# Reshaping a nanobody against a Flavobacterium heavy metal transporter

An arginine stood out on this target's surface, a positive charge on a strand with glutamates nearby. The target was a heavy metal transporter from Flavobacterium, possibly a single domain of it, and the binder was a nanobody.

Target sequence: MKNIILKTAMIITIIMMSNNLNAQIAKAEIRATGLTCSMCSNAINKQLKNLPEVQEVDTDLNTNTFIVTLKEGNTINPNVFKESVEKAGFFIGSLILTTNSENVLNDKSFVLIEDKKISTNEEVQIQILDKGYVTDKEFKKLAKKYKNIETYLSNAKDVFHIKVVN

Starting nanobody: QVQLAETGGGLVQPGGARTLSCAASESIDSFYKMGWYRQAPGKPRELVAEIRSSGLTIYGDSLKGRFTISRDNAANTVNLQMNNLAPEDTALYYCNALLIDGDIATLYWGQGTQVTVSS

Every structure and every change in binding described here was computed, not measured. Residues are numbered sequentially along each chain, without an antibody numbering scheme.

That arginine, target Arg31, began in a salt bridge with Asp103 of the binder's CDR3 loop. Binder Lys33 in CDR1 and Arg52 in CDR2 both paired with target Glu29. Each mutant was made from, and compared with, the best design so far, called the baseline.

## The edge of CDR2 and the CDR3 loop

The first mutant carried I58F, and its predicted binding was far worse. Binder Ile58 had rested against target Ile67, a natural hydrophobic pairing. With phenylalanine, no reliable complex could be modelled. The ring may have fitted poorly among its neighbours in this design, but no contacts were available to show it. The edit was dropped.

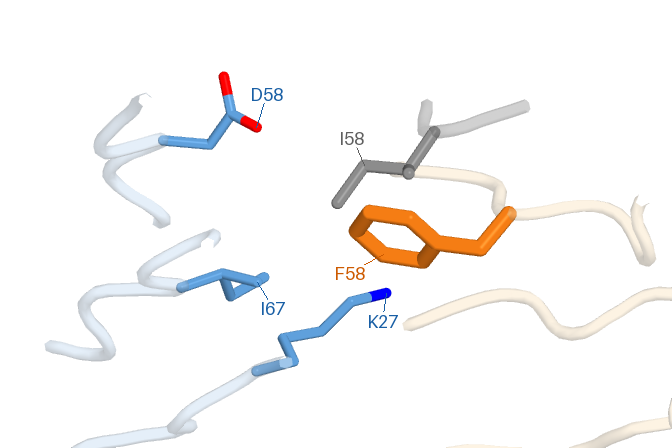
I58F near target Lys27, Asp58 and Ile67, with the old side chain gray, the new one orange and target residues blue. Dashes in these pictures mark polar contacts in a single prediction; the discussion ignores those that don't recur across predictions.

I100L and G102K together probably impaired binding severely. Binder Ile100 had only grazed target Ser94, and Gly102 had grazed target Glu138. A lysine near a glutamate might look attractive, yet the mutant found no convincing pose. The loss could not be assigned to either edit, and the baseline stood.

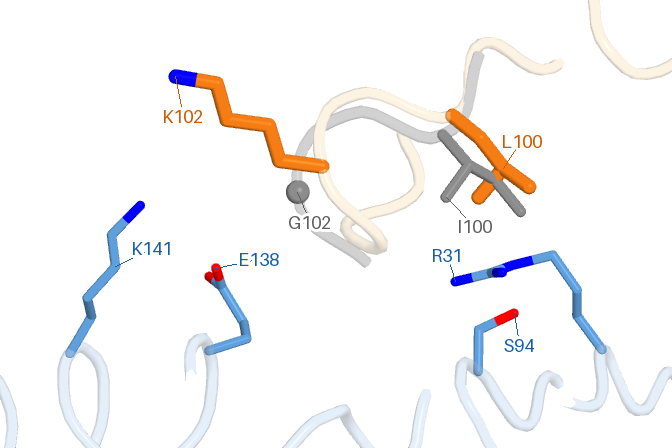
I100L and G102K with target Arg31, Ser94, Glu138 and Lys141.

Given L99K, the model expected greatly diminished binding. Binder Leu99 had no lasting contact with the target, so the contacts did not explain why the pose became uncertain. Perhaps the leucine supported CDR3 itself in a way a charged residue could not. It was retained.

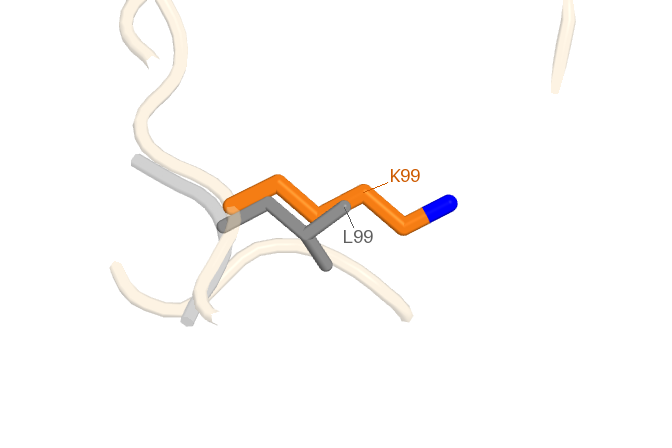
L99K, with no target residue close enough to be drawn.

For L107K, the predicted consequence was improved binding. Binder Leu107 had lain against target Val165 and Asn166. Lysine kept the Val165 contact and added a hydrogen bond to target Gln125, plausibly because its long carbon chain can pack while its tip reaches a polar partner. Elsewhere, binder Tyr32 gained a hydrogen bond to target Glu29, and binder Asp103 met target Gly93. This mutant became the baseline.

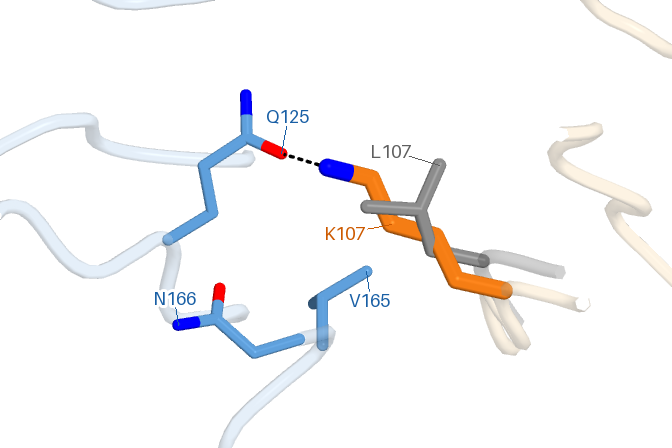
L107K with target Gln125, Val165 and Asn166.

G102Y probably weakened binding a great deal. Like the glycine, the tyrosine only brushed target Glu138, though it also skimmed target Lys141. A new hydrogen bond from binder Trp109 to the backbone of target Asn166 did not compensate, nor did relief of the like-charge approach between binder Asp103 and target Glu138. Glycine permits backbone shapes that other residues resist, and the loop may have needed one. Gly102 stayed.

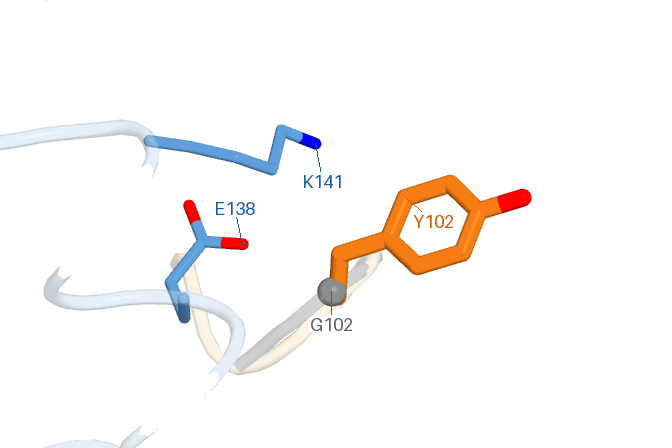
G102Y with target Glu138 and Lys141.

## Around the target's Asn62 loop and Arg31

With S53L, the model expected a steep fall in binding. In this baseline, binder Ser53 made only glancing contact with target Asn62, and the leucine mutant had no dependable pose. A bulky, nonpolar side chain may have suited this polar loop poorly. The serine was kept.

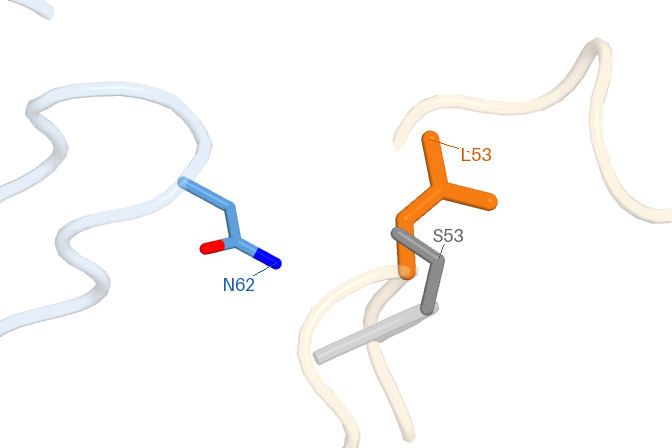
S53L with target Asn62.

Next came Y32F, for which computed binding improved. Binder Tyr32 had hydrogen bonded to target Glu29 and Thr65 while packing on both and on target Thr63. Phenylalanine gave up those bonds and settled against target Arg31, Thr63 and Thr65. A hydroxyl must shed water to enter an interface, so its bonds are not always a net gain, and ring packing seems to have mattered more here. The edit was carried forward.

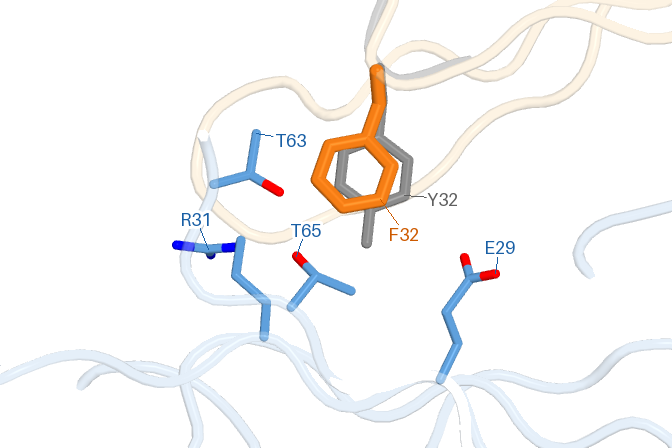
Y32F with target Glu29, Arg31, Thr63 and Thr65.

D103Q probably did great harm to binding. Besides its salt bridge to target Arg31, binder Asp103 had hydrogen bonded to target Thr135 and, through its backbone, to target Gln127. It also packed among target Gly93, Val134, Thr135 and Glu138. Neutral, longer glutamine left no trustworthy pose. The short carboxylate appeared to be an anchor worth its closeness to negative Glu138, and it remained.

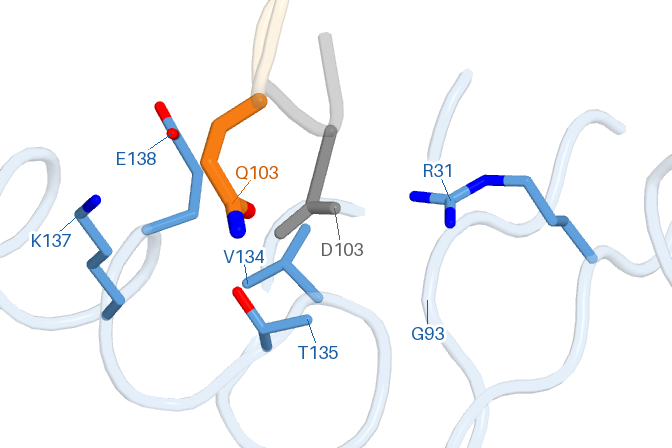
D103Q laid onto the earlier design's pose, with target Arg31, Gly93, Val134, Thr135 and Glu138.

Given I100N, expected binding was sharply reduced. Binder Ile100 had only skirted target Arg31 and Ser94, yet with asparagine the complex could not be placed reliably. Such faint contacts explained little, although the position may have needed a hydrophobic side chain. The edit was discarded.

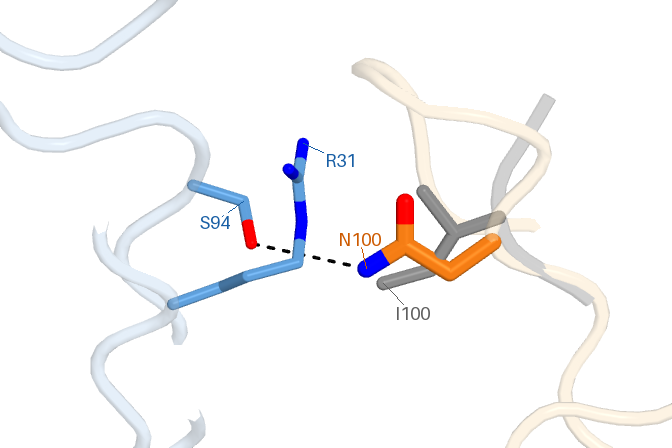
I100N with target Arg31 and Ser94.

## CDR2 and the acidic strands

In the L56K mutant, predicted binding held about level. Binder Leu56 had packed on target Asp60, and lysine did likewise while forming a salt bridge with target Asp58. Binder Lys107 also gained a backbone hydrogen bond with target Val165. However, binder Arg52 lost its packing on target Asp60, and binder Ile58 lost target Ile67. Gains and losses may have cancelled, and the baseline was unchanged.

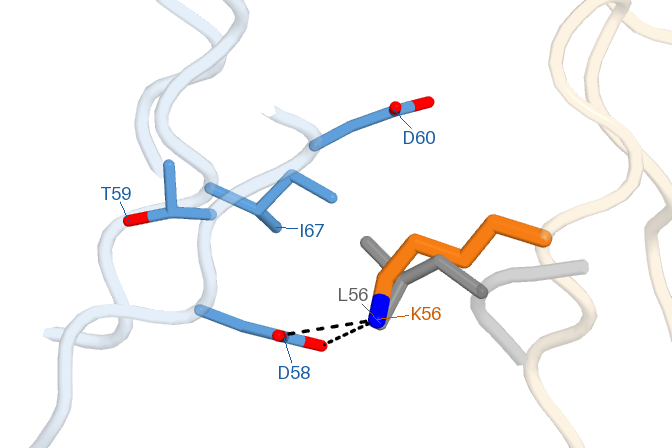
L56K with target Asp58, Thr59, Asp60 and Ile67.

R52S probably cost much of the binding. Binder Arg52 had formed a salt bridge with target Glu29 and lain across target Asp60 and Ile67. Serine offered only a hydrogen bond to Asp60, and binder Ile58 also came away from Ile67. The position seemed to need a side chain large enough to reach Glu29 and cover Ile67, so the edit was rejected.

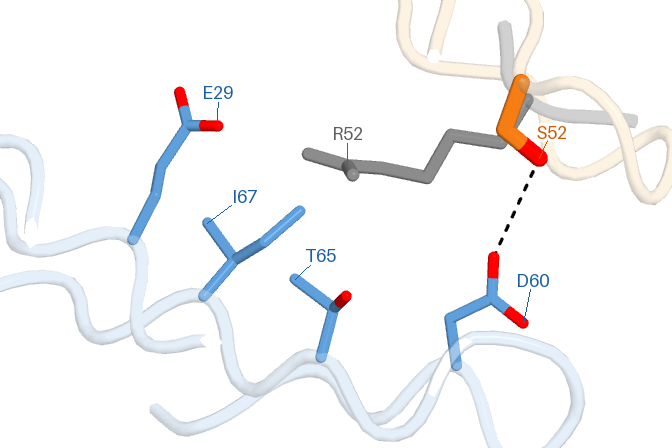
R52S with target Glu29, Asp60, Thr65 and Ile67.

## The CDR3 contacts and their CDR2 neighbours

Given I100L alone, the model expected improved binding. Where binder Ile100 had merely grazed target Arg31, leucine packed against it, perhaps helped by branching one carbon farther from the backbone. Binder Asp103 gained a backbone hydrogen bond to target Glu138, while binder Ala105 lost contact with target Ile96. This mutant became the baseline. It also cast suspicion on G102K in the earlier pair, although that pair was tested in a different background.

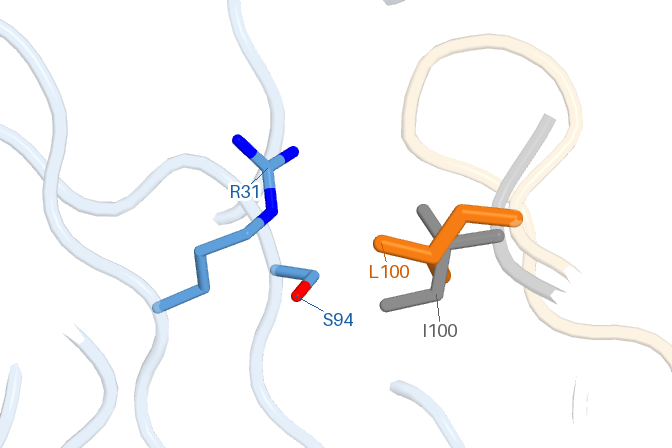
I100L with target Arg31 and Ser94.

For L56A with G102L, the predicted result was a large loss of binding. Binder Leu56 had covered target Asp58 and Asp60, while Gly102 lay just within reach of target Arg31 and Glu138. No credible pose emerged. Either lost packing or a constrained CDR3 could have been responsible, though every mutant that replaced Gly102 had fared badly. Neither edit was kept.

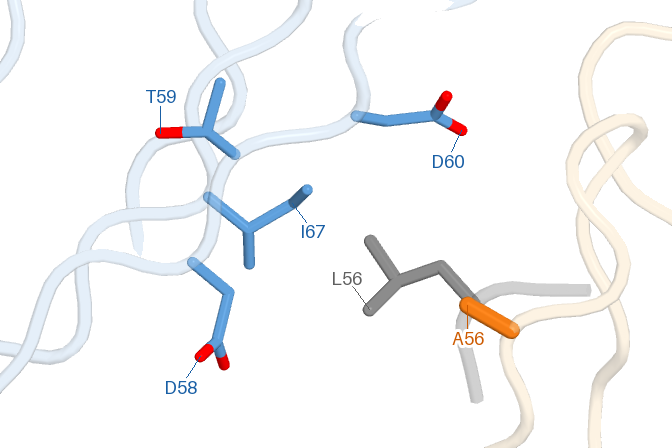
L56A with target Asp58, Thr59, Asp60 and Ile67.

K107D probably damaged binding heavily. Binder Lys107 had hydrogen bonded to target Gln125 and packed on target Val165 and Asn166, whereas aspartate gave no well-defined complex. Short and negative, it presumably offered neither the nonpolar surface of leucine or lysine nor lysine's hydrogen bond donor. Lys107 stayed.

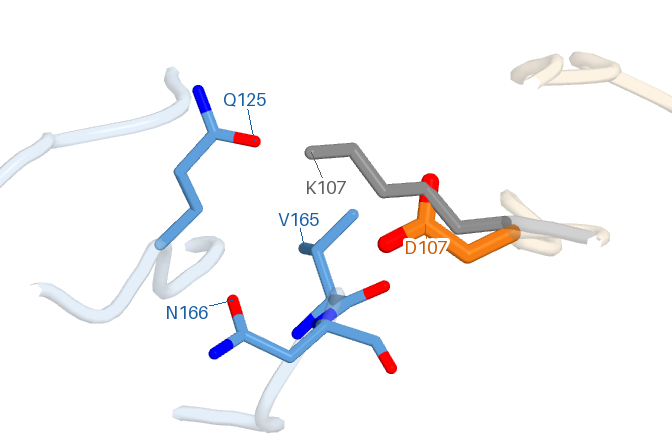
K107D laid onto the earlier design's pose, with target Gln125, Val165 and Asn166.

With A105Y, the model expected essentially unaltered binding. Binder residue 105 kept its backbone hydrogen bonds to target Gln127 and Lys163, while its side chain traded target Val165 for Ser94 and Ile96. Binder Asp103 gained a backbone bond to target Ser94, and binder Leu56 lost target Asp58. The backbone seemed to do the main work at position 105, and alanine was retained.

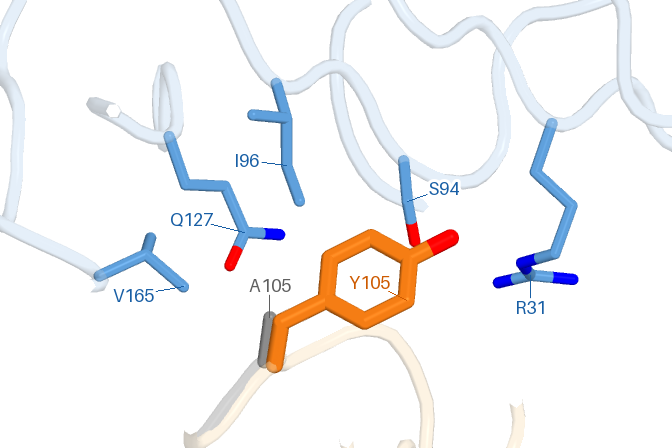
A105Y with target Arg31, Ser94, Ile96, Gln127 and Val165.

R52Y and I58F were made together, and predicted binding improved. Binder Tyr52 exchanged the arginine's salt bridge for hydrogen bonds to target Lys27 and Glu29, and packed on Glu29 and target Ile67. Binder Phe58 added Ile67 to that position's contact with target Asp58. Binder Glu50 gained a salt bridge with Lys27, and binder Ser53 a backbone bond to target Asp60. On the other side, binder Lys33 came close to the like-charged Lys27, binder Phe32 and Leu100 left target Arg31, and binder Asp103 lost its backbone bond to target Glu138.

I58F alone had fared badly in the starting design, so the two rings may have suited each other. R52Y was never tested alone, however, and neither edit could claim the credit. Both were kept.

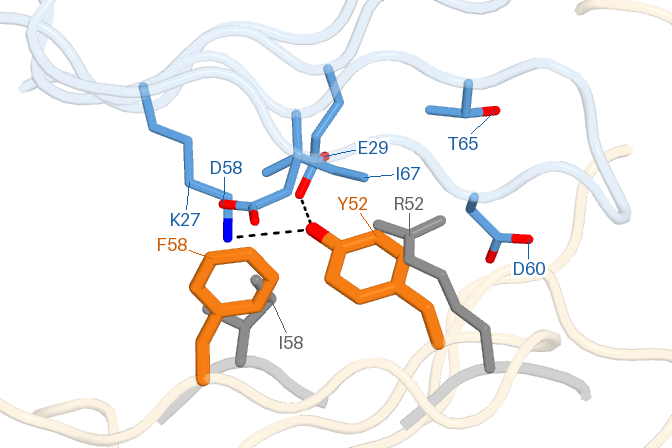
R52Y and I58F with target Lys27, Glu29, Asp58, Asp60, Thr65 and Ile67.

## The whole interface

The best design combined Y32F, R52Y, I58F, I100L and L107K. It had a confidently modelled interface and was predicted to bind far better than the starting nanobody.

Final nanobody: QVQLAETGGGLVQPGGARTLSCAASESIDSFFKMGWYRQAPGKPRELVAEIYSSGLTFYGDSLKGRFTISRDNAANTVNLQMNNLAPEDTALYYCNALLLDGDIATKYWGQGTQVTVSS

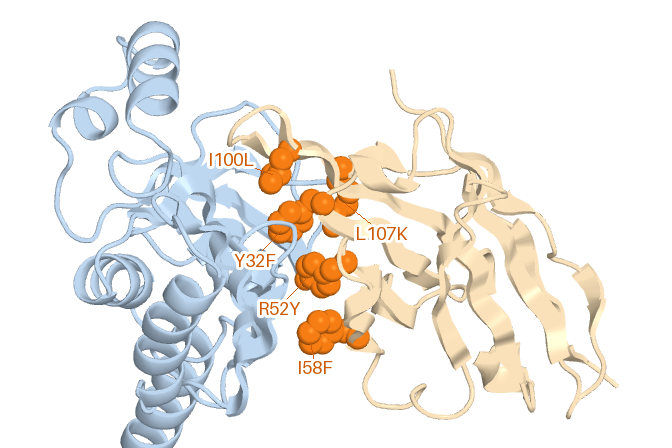
The final complex, with the target pale blue, the binder pale orange and the side chains that differ from the start as orange spheres.

The predictions favored an aspartate at binder position 103, anchored to target Arg31 and Thr135, with the backbone of binder residue 105 bonded to target Gln127 and Lys163. Around this anchor they preferred leucine at binder positions 99 and 100, glycine at 102, and a lysine at 107 that could pack on target Val165 and reach Gln125.

Across the target's strands, they favored aromatic side chains: binder Phe32 over target Thr63 and Thr65, and binder Tyr52 with Phe58 over target Ile67. Binder Lys33 and Glu50 supplied opposite charges for target Glu29 and Lys27, while small, polar binder Ser53 and Ser54 bonded to target Asp60 and Asn62.

The predictions argued against neutralizing binder Asp103, replacing Gly102, shrinking residue 52, enlarging Ser53, putting polar residues at 99 or 100, or placing an acid at 107. Extra charge at binder position 56 and extra bulk at 105 were tolerated but brought no predicted gain.